# Redesigning an antibody against a Bradyrhizobium cupredoxin-like protein

The target was an EfeO-type cupredoxin-like domain-containing protein from Bradyrhizobium.

Target sequence: MLVELVRKMIVAGGSLGMLLIATQVQAGGPNEICLTYANGQFDPKEPTVPADAPLTIRVKNMESKAIEFESETLKIEKVIAANSEAVLNVRAMKSGRYEFYNDFNEKARGFVNVQ

Starting antibody Fv, with VH and VL each numbered sequentially: VH: EVQLVESGGGLVQPGGSLRLSCAASGFAFSDRVMNWVRQAPGKGLEWVGEIDSKANGYTTHYAESVKGRFTISRDDSKNSLYLQMNSLKTEDTAVYYCARARTVTIGGYLLRVTLSPWGQGTTVTVSS VL: DIVMTQTPLSLSVTPGQPASISCKSSQSVLHDNGVTYLNWVLQKPGQSPQRLIYEASNRFSGVPDRFSGSGSGTDFTLKISRVEAEDVGVYYCMQGLSLITFGQGTKLEIK

A model of the two together, with the target as the first chain:
């Protein structure tokens, strides 16, 4: 048993740099999505994030007028001034599709897909 | 569905008291600046006052015409806004609306982008 | 207090014709962030007030293109390019820079 554990550590040691790089790439971004609002639309419209992990939503308003980022299911209501951004922290969510929109232009909508 | 529903209006004599309520649903009431606005018969809209969120100390402001007589309060556990009106005068006769302010704070300064939504109003008649 | 003064107080318009409503504030309603905290609000007969325009010139969803707001500093205008029967009501300007104050209102009627 002990010799097998040491051998596994030696093999993992040889690959550790590559695993650390792969782990850093997979975990390299925080659980954060970045949305921009321009020309009456959010971009991306339907980002995907992992379930059961806290989420940070950064919303950059690129228009010269205020918007209100709103989601009943994510429990977010935030007015964002012209040419400003907000950082919104959301607790871990179960799998699902969570709608958001601009309450000042209700045709502008999107979804957070939680998988 | 976002809704604001006022209640508690009625007929009261000058010098009397009345308490209005506004029940809110469909939005995060506890984080919002809430307002009372009134409209005397055949007259324009008159701002009555505002109350800020718990995070900002429930700070209130009032129009000069009602200072010292009216008190705005809220109960966030009930999603409810209140207006206590004391020492009522005939000129307080109006439809009373509650309204949500959409606000930003910049450099500690509160900016009221718009009022939306508005309730349907409740009528107060003060007459002798 | 910022006093909001509207002219005219009453306006009678033939359907299809333009309408123009002026609003003057006693002080600038422009904040140091470059934004003007000026609203237009409509109250149709027998209804609660409803939002039309925010930050001087921006229409909310569902507000027809025939409504436009303009102005800066202390002088603001609401224009309706072609008045329709559904536009009847009282139009208020409202400032949100320093508490909230309303203009006196402009009653729009069809003749």
């Amino acid at each position: 048993m002990l010799v097998e554990l040491v051998r596994k550590m030696i093999v993992a040691g040889g690959s550790l740099g590559m695993l650390l790089i792969a782990t850093q790439v997979q975990a390299g971004g925080p659980n954060e999505i970045c949305l921009t609002y321009a020309n009456g639309q959010f971009d991306p419209k339907e980002p995907t994030v992992p379930a059961d992990a806290p989420l940070t939503i950064r919303v950059k308003n690129m228009e010269s007028k205020a918007i209100e980022f709103e989601s009943e299911t994510l429990k977010i209501e935030k007015v964002i001034a012209a040419n400003s951004e907000a950082v919104l922290n959301v607790r871990a969510m179960k799998s699902g599709r969570y709608e958001f929109y601009n309450d000042f232009n209700e045709k502008a909508r999107g979804f957070v897909n939680v998988q | 569905e976002v809704q604001l529903v006022e209640s508690g209006g009625g007929l009261v004599q000058p010098g009397g008291s009345l308490r209005l309520s506004c029940a809110a649903s469909g939005f995060a009431f506890s984080d919002r600046v809430m307002n009372w606005v009134r409209q005397a018969p055949g007259k324009g809209l008159e701002w009555v006052g505002e109350i800020d969120s718990k995070a900002n100390g429930y700070t209130t402001h009032y129009a000069e015409s009602v200072k010292g007589r009216f008190t705005i309060s809220r109960d966030d556990s009930k999603n409810s806004l209140y207006l206590q009106m004391n020492s009522l005068k005939t000129e307080d006769t109006a439809v009373y609306y509650c309204a949500r302010a959409r606000t930003v704070t910049i450099g500690g300064y509160l900016l009221r982008v718009t009022l939306s939504p508005w309730g349907q109003g409740t009528t107060v008649t003060v007459s002798s | 207090d910022i006093v909001m003064t509207q002219t005219p107080l009453s306006l009678s318009v033939t359907p299809g014709q333009p309408a123009s409503i002026s609003c003057k504030s006693s002080q600038s309603v422009l904040h140091d962030n470059g934004v003007t905290y000026l609203n237009w609000v409509l109250q149709k007969p027998g209804q609660s007030p409803q939002r039309l325009i925010y930050e001087a010139s921006n229409r909310f969803s569902g507000v027809p293109d025939r409504f436009s707001g303009s102005g800066s500093g202390t002088d603001f205008t609401l224009k309706i390019s072609r008045v329709e029967a559904e536009d009847v009501g009282v139009y208020y300007c409202m400032q949100g820079l320093s508490l909230i104050t309303f203009g006196q209102g402009t009653k729009l009627e069809i003749k």

Every structure and outcome here was predicted by computer, and none was measured in a lab.

## Round 1: VH R100→N/R102→K

In CDR-H3, VH R100 formed a salt bridge with target E77, while VH R102 paired with target E68 and D103 and lay against F104. Together, the changes were predicted to boost binding and became the baseline.

VH K102 kept target E68 and F104, gave up D103 and reached V79. VH N100 made no lasting contact, and VH A28 lost its backbone hydrogen bond to target E77. Lysine may have fitted better, but the contacts alone did not explain the gain.

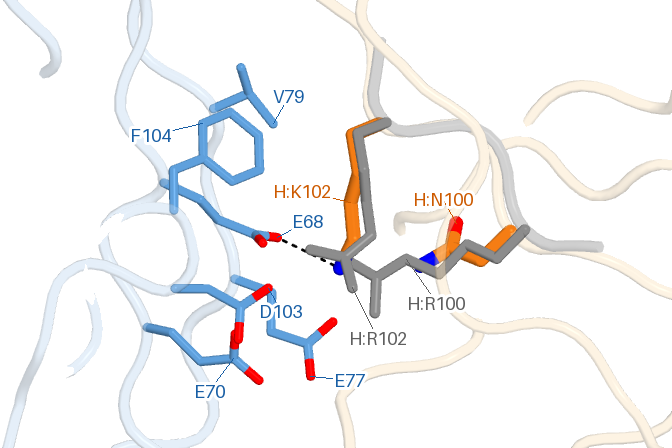
VH R100→N/R102→K near target E68, E77, V79, D103 and F104, with old side chains gray, new ones orange and target residues blue. The close-ups each come from a single predicted structure, whose polar contacts are dashed; some don't hold up in repeat predictions, and the text doesn't count them.

## Round 2: VH A28→R/VL N58→D

VH A28 in CDR-H1 grazed target E77, and VL N58 in CDR-L2 rested against target K65. Predicted affinity fell sharply, so the baseline stayed.

VH R28 hydrogen-bonded to the backbone of target K75, and VL D58 added a salt bridge to target K65. Both looked favorable, leaving the loss unexplained.

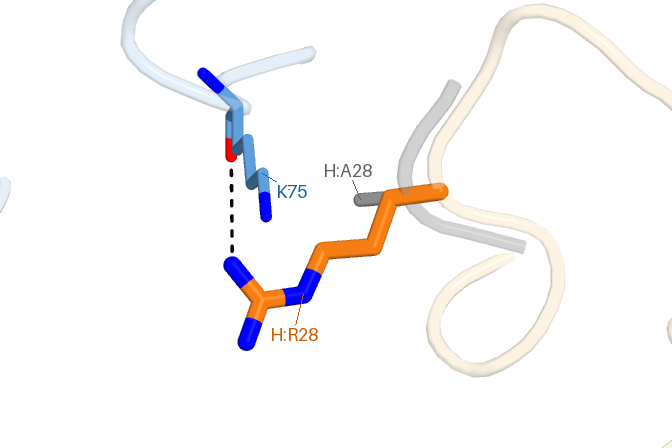
VH A28→R beside target K75.

## Round 3: VH R32→H/K102→A

VH R32 in CDR-H1 formed salt bridges with target E68 and E77, while VH K102 paired with target E68 and touched V79 and F104. The variant scored far below the baseline and was dropped.

VH H32 still hydrogen-bonded to target E77, but VH A102 kept only target F104. Removing positive charge from this acidic patch probably outweighed a new salt bridge between VL R51 and target E106.

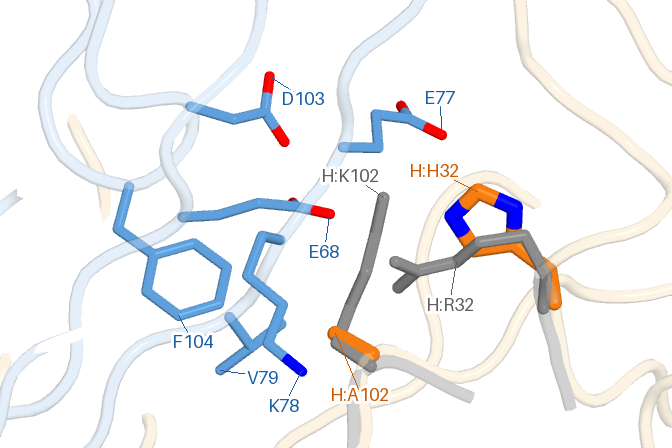
VH R32→H/K102→A near target E68, E77, V79 and F104.

## Round 4: VH F27→W/V113→L

VH F27 in CDR-H1 leaned on target E77, and VH V113 in CDR-H3 on target F104. The modelled interaction got stronger, and both changes joined the baseline.

VH W27 spread across target E70, S71, E72, K75 and I76, hydrogen-bonding to the I76 backbone. VH L113 switched to target V79, while VH K102 traded that contact for a salt bridge to target E77. Tryptophan's larger ring and hydrogen-bond donor plausibly helped, though neither change was tested alone.

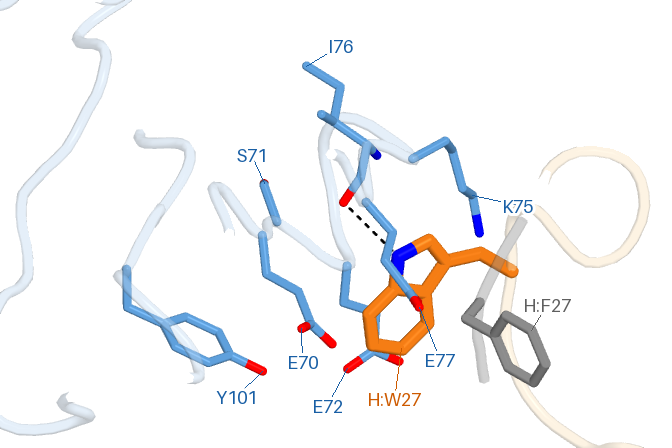
VH F27→W near target E70, S71, E72, K75, I76 and E77.

## Round 5: VH T103→I/VL F60→T

VH T103 in CDR-H3 only brushed target V79, whereas VL F60 in CDR-L2 sat against target F104. The pair was predicted to diminish binding greatly and was discarded.

The antibody could no longer be placed reliably on the target. Losing an aromatic partner for target F104 was one possible cause, and a disturbed CDR-H3 another.

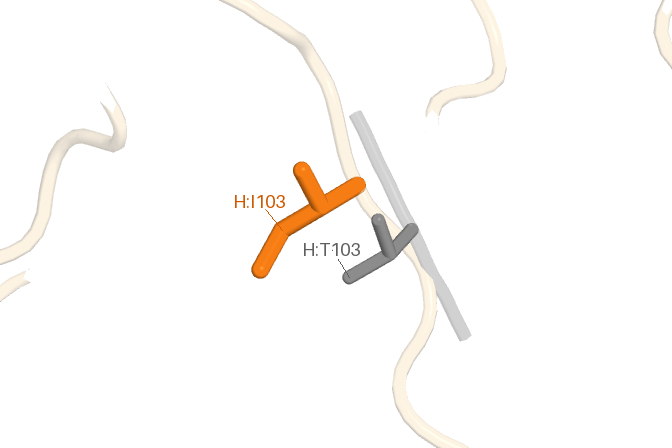
VH T103→I, with no target residue near enough to draw.

## Round 6: VH A28→S/VL Y54→T

VH A28 lightly touched target K75 and E77. The framework residue VL Y54 lay against target A66 and F104 and hydrogen-bonded to the A66 backbone. Predicted affinity fell steeply, and the baseline held.

No dependable binding arrangement emerged. Threonine has a hydroxyl too, but was probably too short to do tyrosine's job.

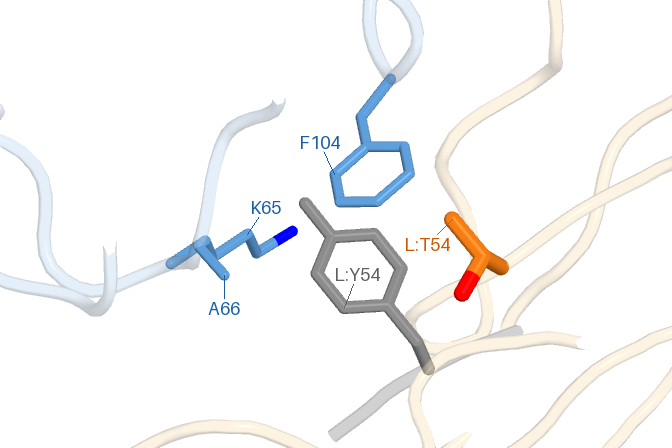
VL Y54→T near target K65, A66 and F104.

## Round 7: VH K102→A/VL S61→F

VH K102 bridged target E68 and E77 and touched F104. VL S61 in CDR-L2 lay along target N105 and E106, hydrogen-bonding to the backbones of F104 and E106. The modelled interaction got much weaker, so neither change was kept.

VH A102 retained only target F104, and VL F61 reached target K107 but lost E106. The antibody also shifted, with VH W27 leaving target E70, S71 and E72. As in round 3, the missing lysine was a likely contributor.

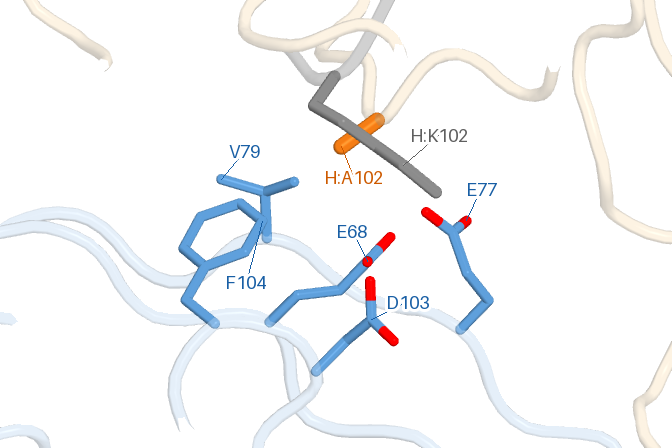
VH K102→A near target E68, E77, V79 and F104.

## Round 8: VH R32→N/L113→W

VH R32 held a salt bridge to target E77, and VH L113 touched target V79. This combination scored far below the baseline and was set aside.

VH N32 hardly reached target E77. VH W113 covered target A66, V79, A81 and F104, but VH V104 lost target V79 and VH W27 lost its hydrogen bond to target I76. The weaker hold on E77, crowding by the new ring, or both may have been responsible.

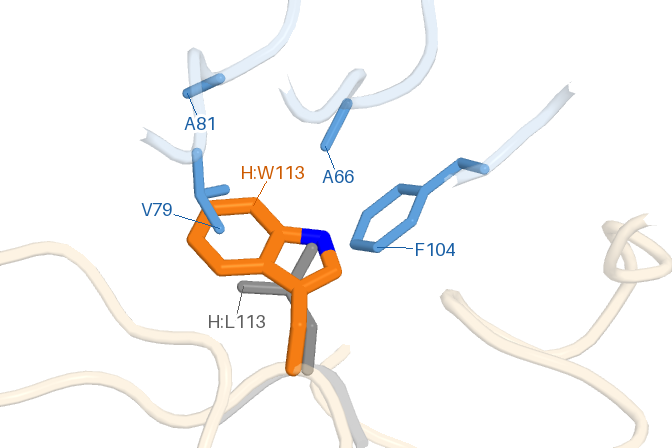
VH L113→W among target A66, V79, A81 and F104.

## Round 9: VH G26→R/R32→W

Within CDR-H1, VH G26 had no stable contact with the target, while VH R32 paired with target E77. Predicted affinity rose, making this the new baseline.

VH R26 formed salt bridges with target E70, E72 and E77, and VH W32 held E77 through packing and a hydrogen bond. VH W27 left target E70, S71 and E72 and, with VH A28, settled against E77. VH K102 regained target V79. The loop's positive charge had in effect moved to where it faced a glutamate cluster, which likely suited it better.

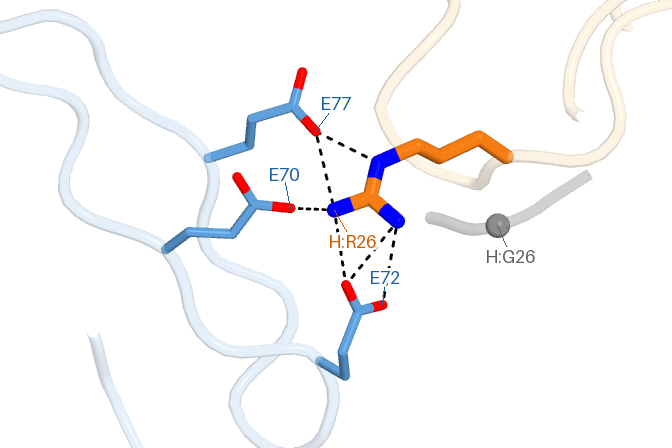
VH G26→R near target E70, E72 and E77.

## Round 10: VH K102→I/L113→M

VH K102 paired with target E68 and E77 and lay against V79 and F104. VH L113 also touched target V79. The changes were predicted to diminish binding and were not carried forward.

VH I102 kept only target F104, and VH M113 moved to target A66 and F104. Hydrophobic contact apparently could not replace lysine's charge.

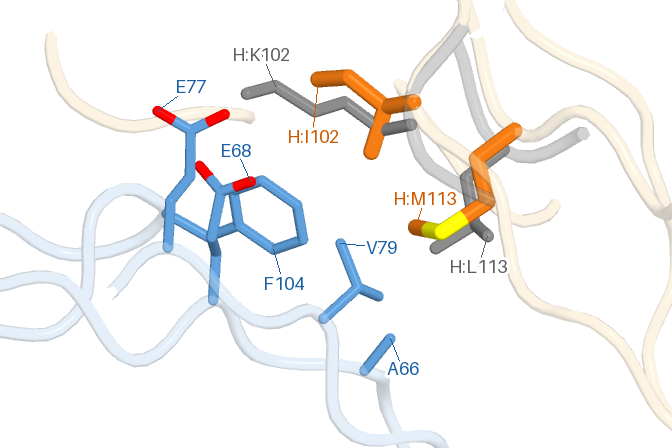
VH K102→I/L113→M near target A66, E68, E77, V79 and F104.

## Round 11: VH W27→D/VL Y54→I

VH W27 covered target K75, I76 and E77, while VL Y54 engaged target A66 and F104. The modelled interaction became far weaker, leaving the baseline in place.

VH D27 made a salt bridge with target K75 but lost the broad packing, and VL I54 kept only target F104. VL S61 also lost its backbone hydrogen bond to that residue. A charge pair seemed a poor exchange for the aromatic rings.

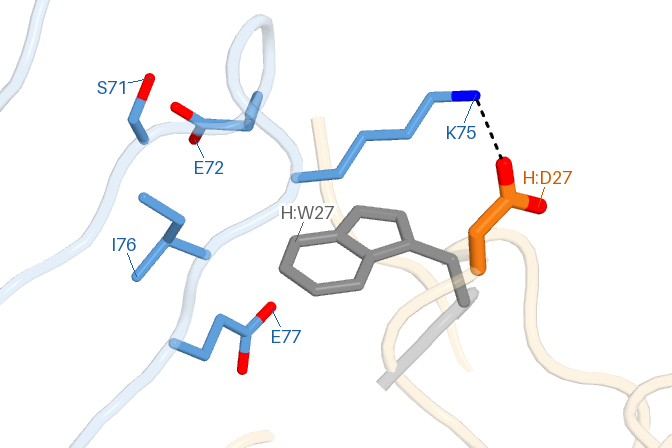
VH W27→D near target K75, I76 and E77.

## Round 12: VH V104→W/VL E55→W

VH V104 in CDR-H3 nestled against target V79 and A81, and VL E55 in CDR-L2 hydrogen-bonded to the backbone of target A66. The design scored far below the baseline and went no further.

The predicted complex was too uncertain to read contacts from. One or both tryptophans may have been too bulky for this part of the interface.

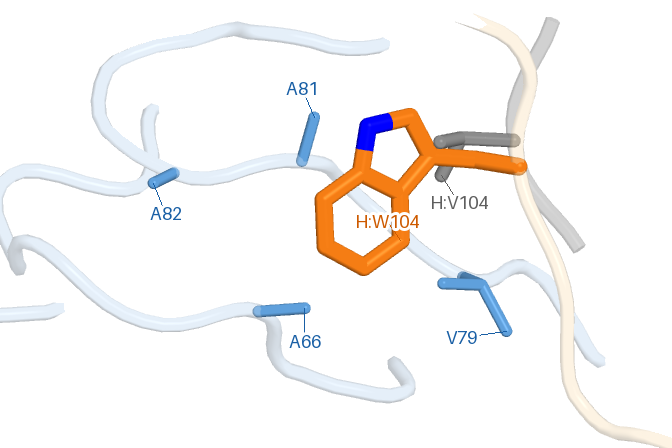
VH V104→W near target A66, V79, A81 and A82.

## Round 13: VH R26→G/L113→F

VH R26 paired with target E70, E72 and E77, and VH L113 rested on target V79. Predicted affinity fell a long way, and the baseline was retained.

VH G26 lost the salt bridges, although VH W27 returned to target E70, S71 and E72. VH F113 added target A66, while VH V104 lost target A81. This fitted an important role for the arginine, but the phenylalanine could also have hurt.

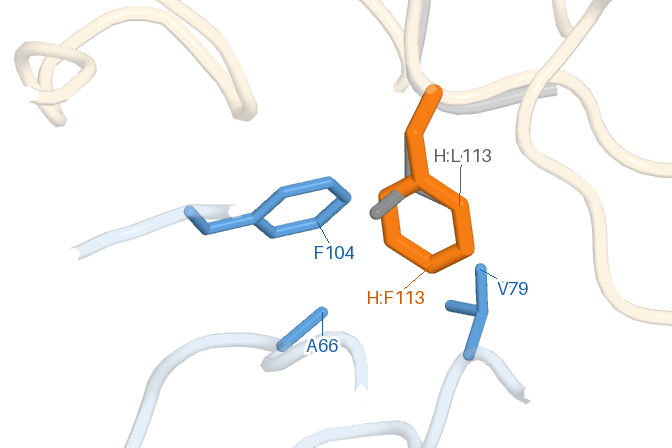
VH L113→F near target A66, V79 and F104.

## Round 14: VL Y54→L/S61→V

VL Y54 hydrogen-bonded to the backbone of target A66 and touched F104, while VL S61 bonded to the target backbone at F104 and E106. These changes were predicted to diminish binding severely and were rejected.

VL L54 only skimmed target F104, and VL V61 touched target F104 and N105 without hydrogen bonds. VL R51 also lost its bond to the backbone of target D103. The nonpolar replacements probably loosened VL's hold on these target loops.

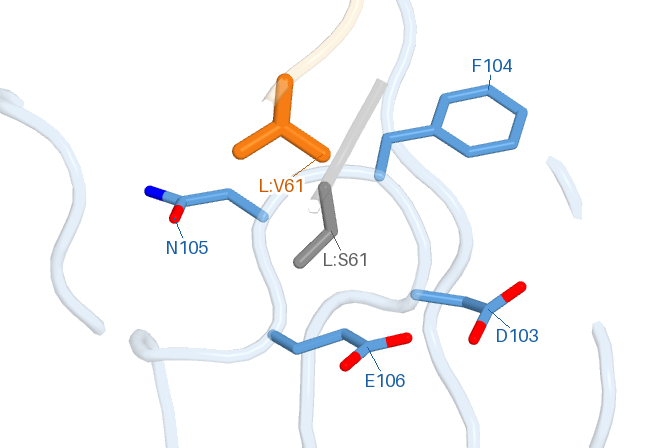
VL S61→V beside target D103, F104, N105 and E106.

## Round 15: VH A28→S/V104→A

VH A28 sat against target E77, and VH V104 against target V79 and A81. The modelled interaction got weaker, so the baseline stood.

VH S28 gained a hydrogen bond to target E77, but VH A104 no longer made consistent contact. The lost hydrophobic packing may have cost more than the new bond returned.

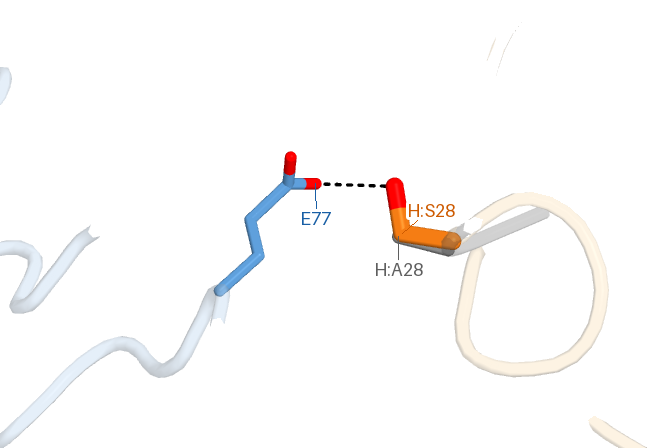
VH A28→S beside target E77.

## What the predictions favor

The best design came from round 9 and scored far above the start. It carried VH G26→R/F27→W/R32→W/R100→N/R102→K/V113→L, with VL unchanged.

Final sequence: VH: EVQLVESGGGLVQPGGSLRLSCAASRWAFSDWVMNWVRQAPGKGLEWVGEIDSKANGYTTHYAESVKGRFTISRDDSKNSLYLQMNSLKTEDTAVYYCANAKTVTIGGYLLRLTLSPWGQGTTVTVSS VL: DIVMTQTPLSLSVTPGQPASISCKSSQSVLHDNGVTYLNWVLQKPGQSPQRLIYEASNRFSGVPDRFSGSGSGTDFTLKISRVEAEDVGVYYCMQGLSLITFGQGTKLEIK

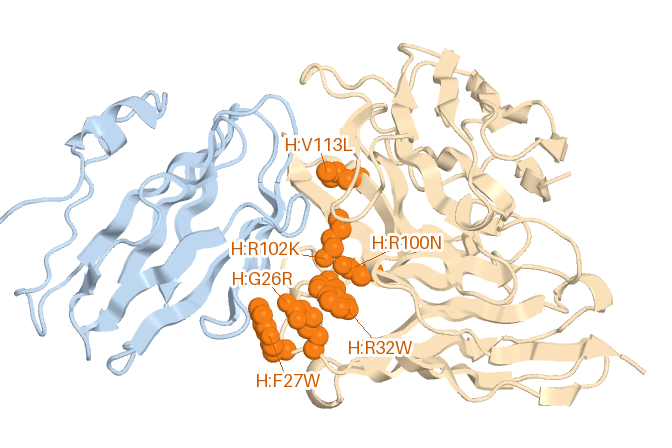
The final complex, with the target pale blue, the binder pale orange and side chains that differ from the start as orange spheres.

Because changes came in pairs, preferences at single positions remain inferences. The predictions favor positive charge facing the target's acidic strands, with VH R26 at target E70, E72 and E77, and VH K102 at target E68 and E77. Beside them, they favor broad aromatics at VH 27 and 32, packed along target K75 to E77. The patch around target V79 and A81 suits medium aliphatic side chains such as VH V104 and L113.

On VL, the predictions favor keeping aromatic Y54 and F60 against target F104, along with the hydrogen bonds that VL R51, Y54, E55 and S61 make to the target's loop backbones.

They argue against removing the charge at VH 26 or 102, replacing VL Y54 or S61, shrinking VH V104, or putting bulky rings at VH 104 or 113. An added salt bridge or hydrogen bond was no guarantee of stronger predicted binding, especially when existing packing was lost.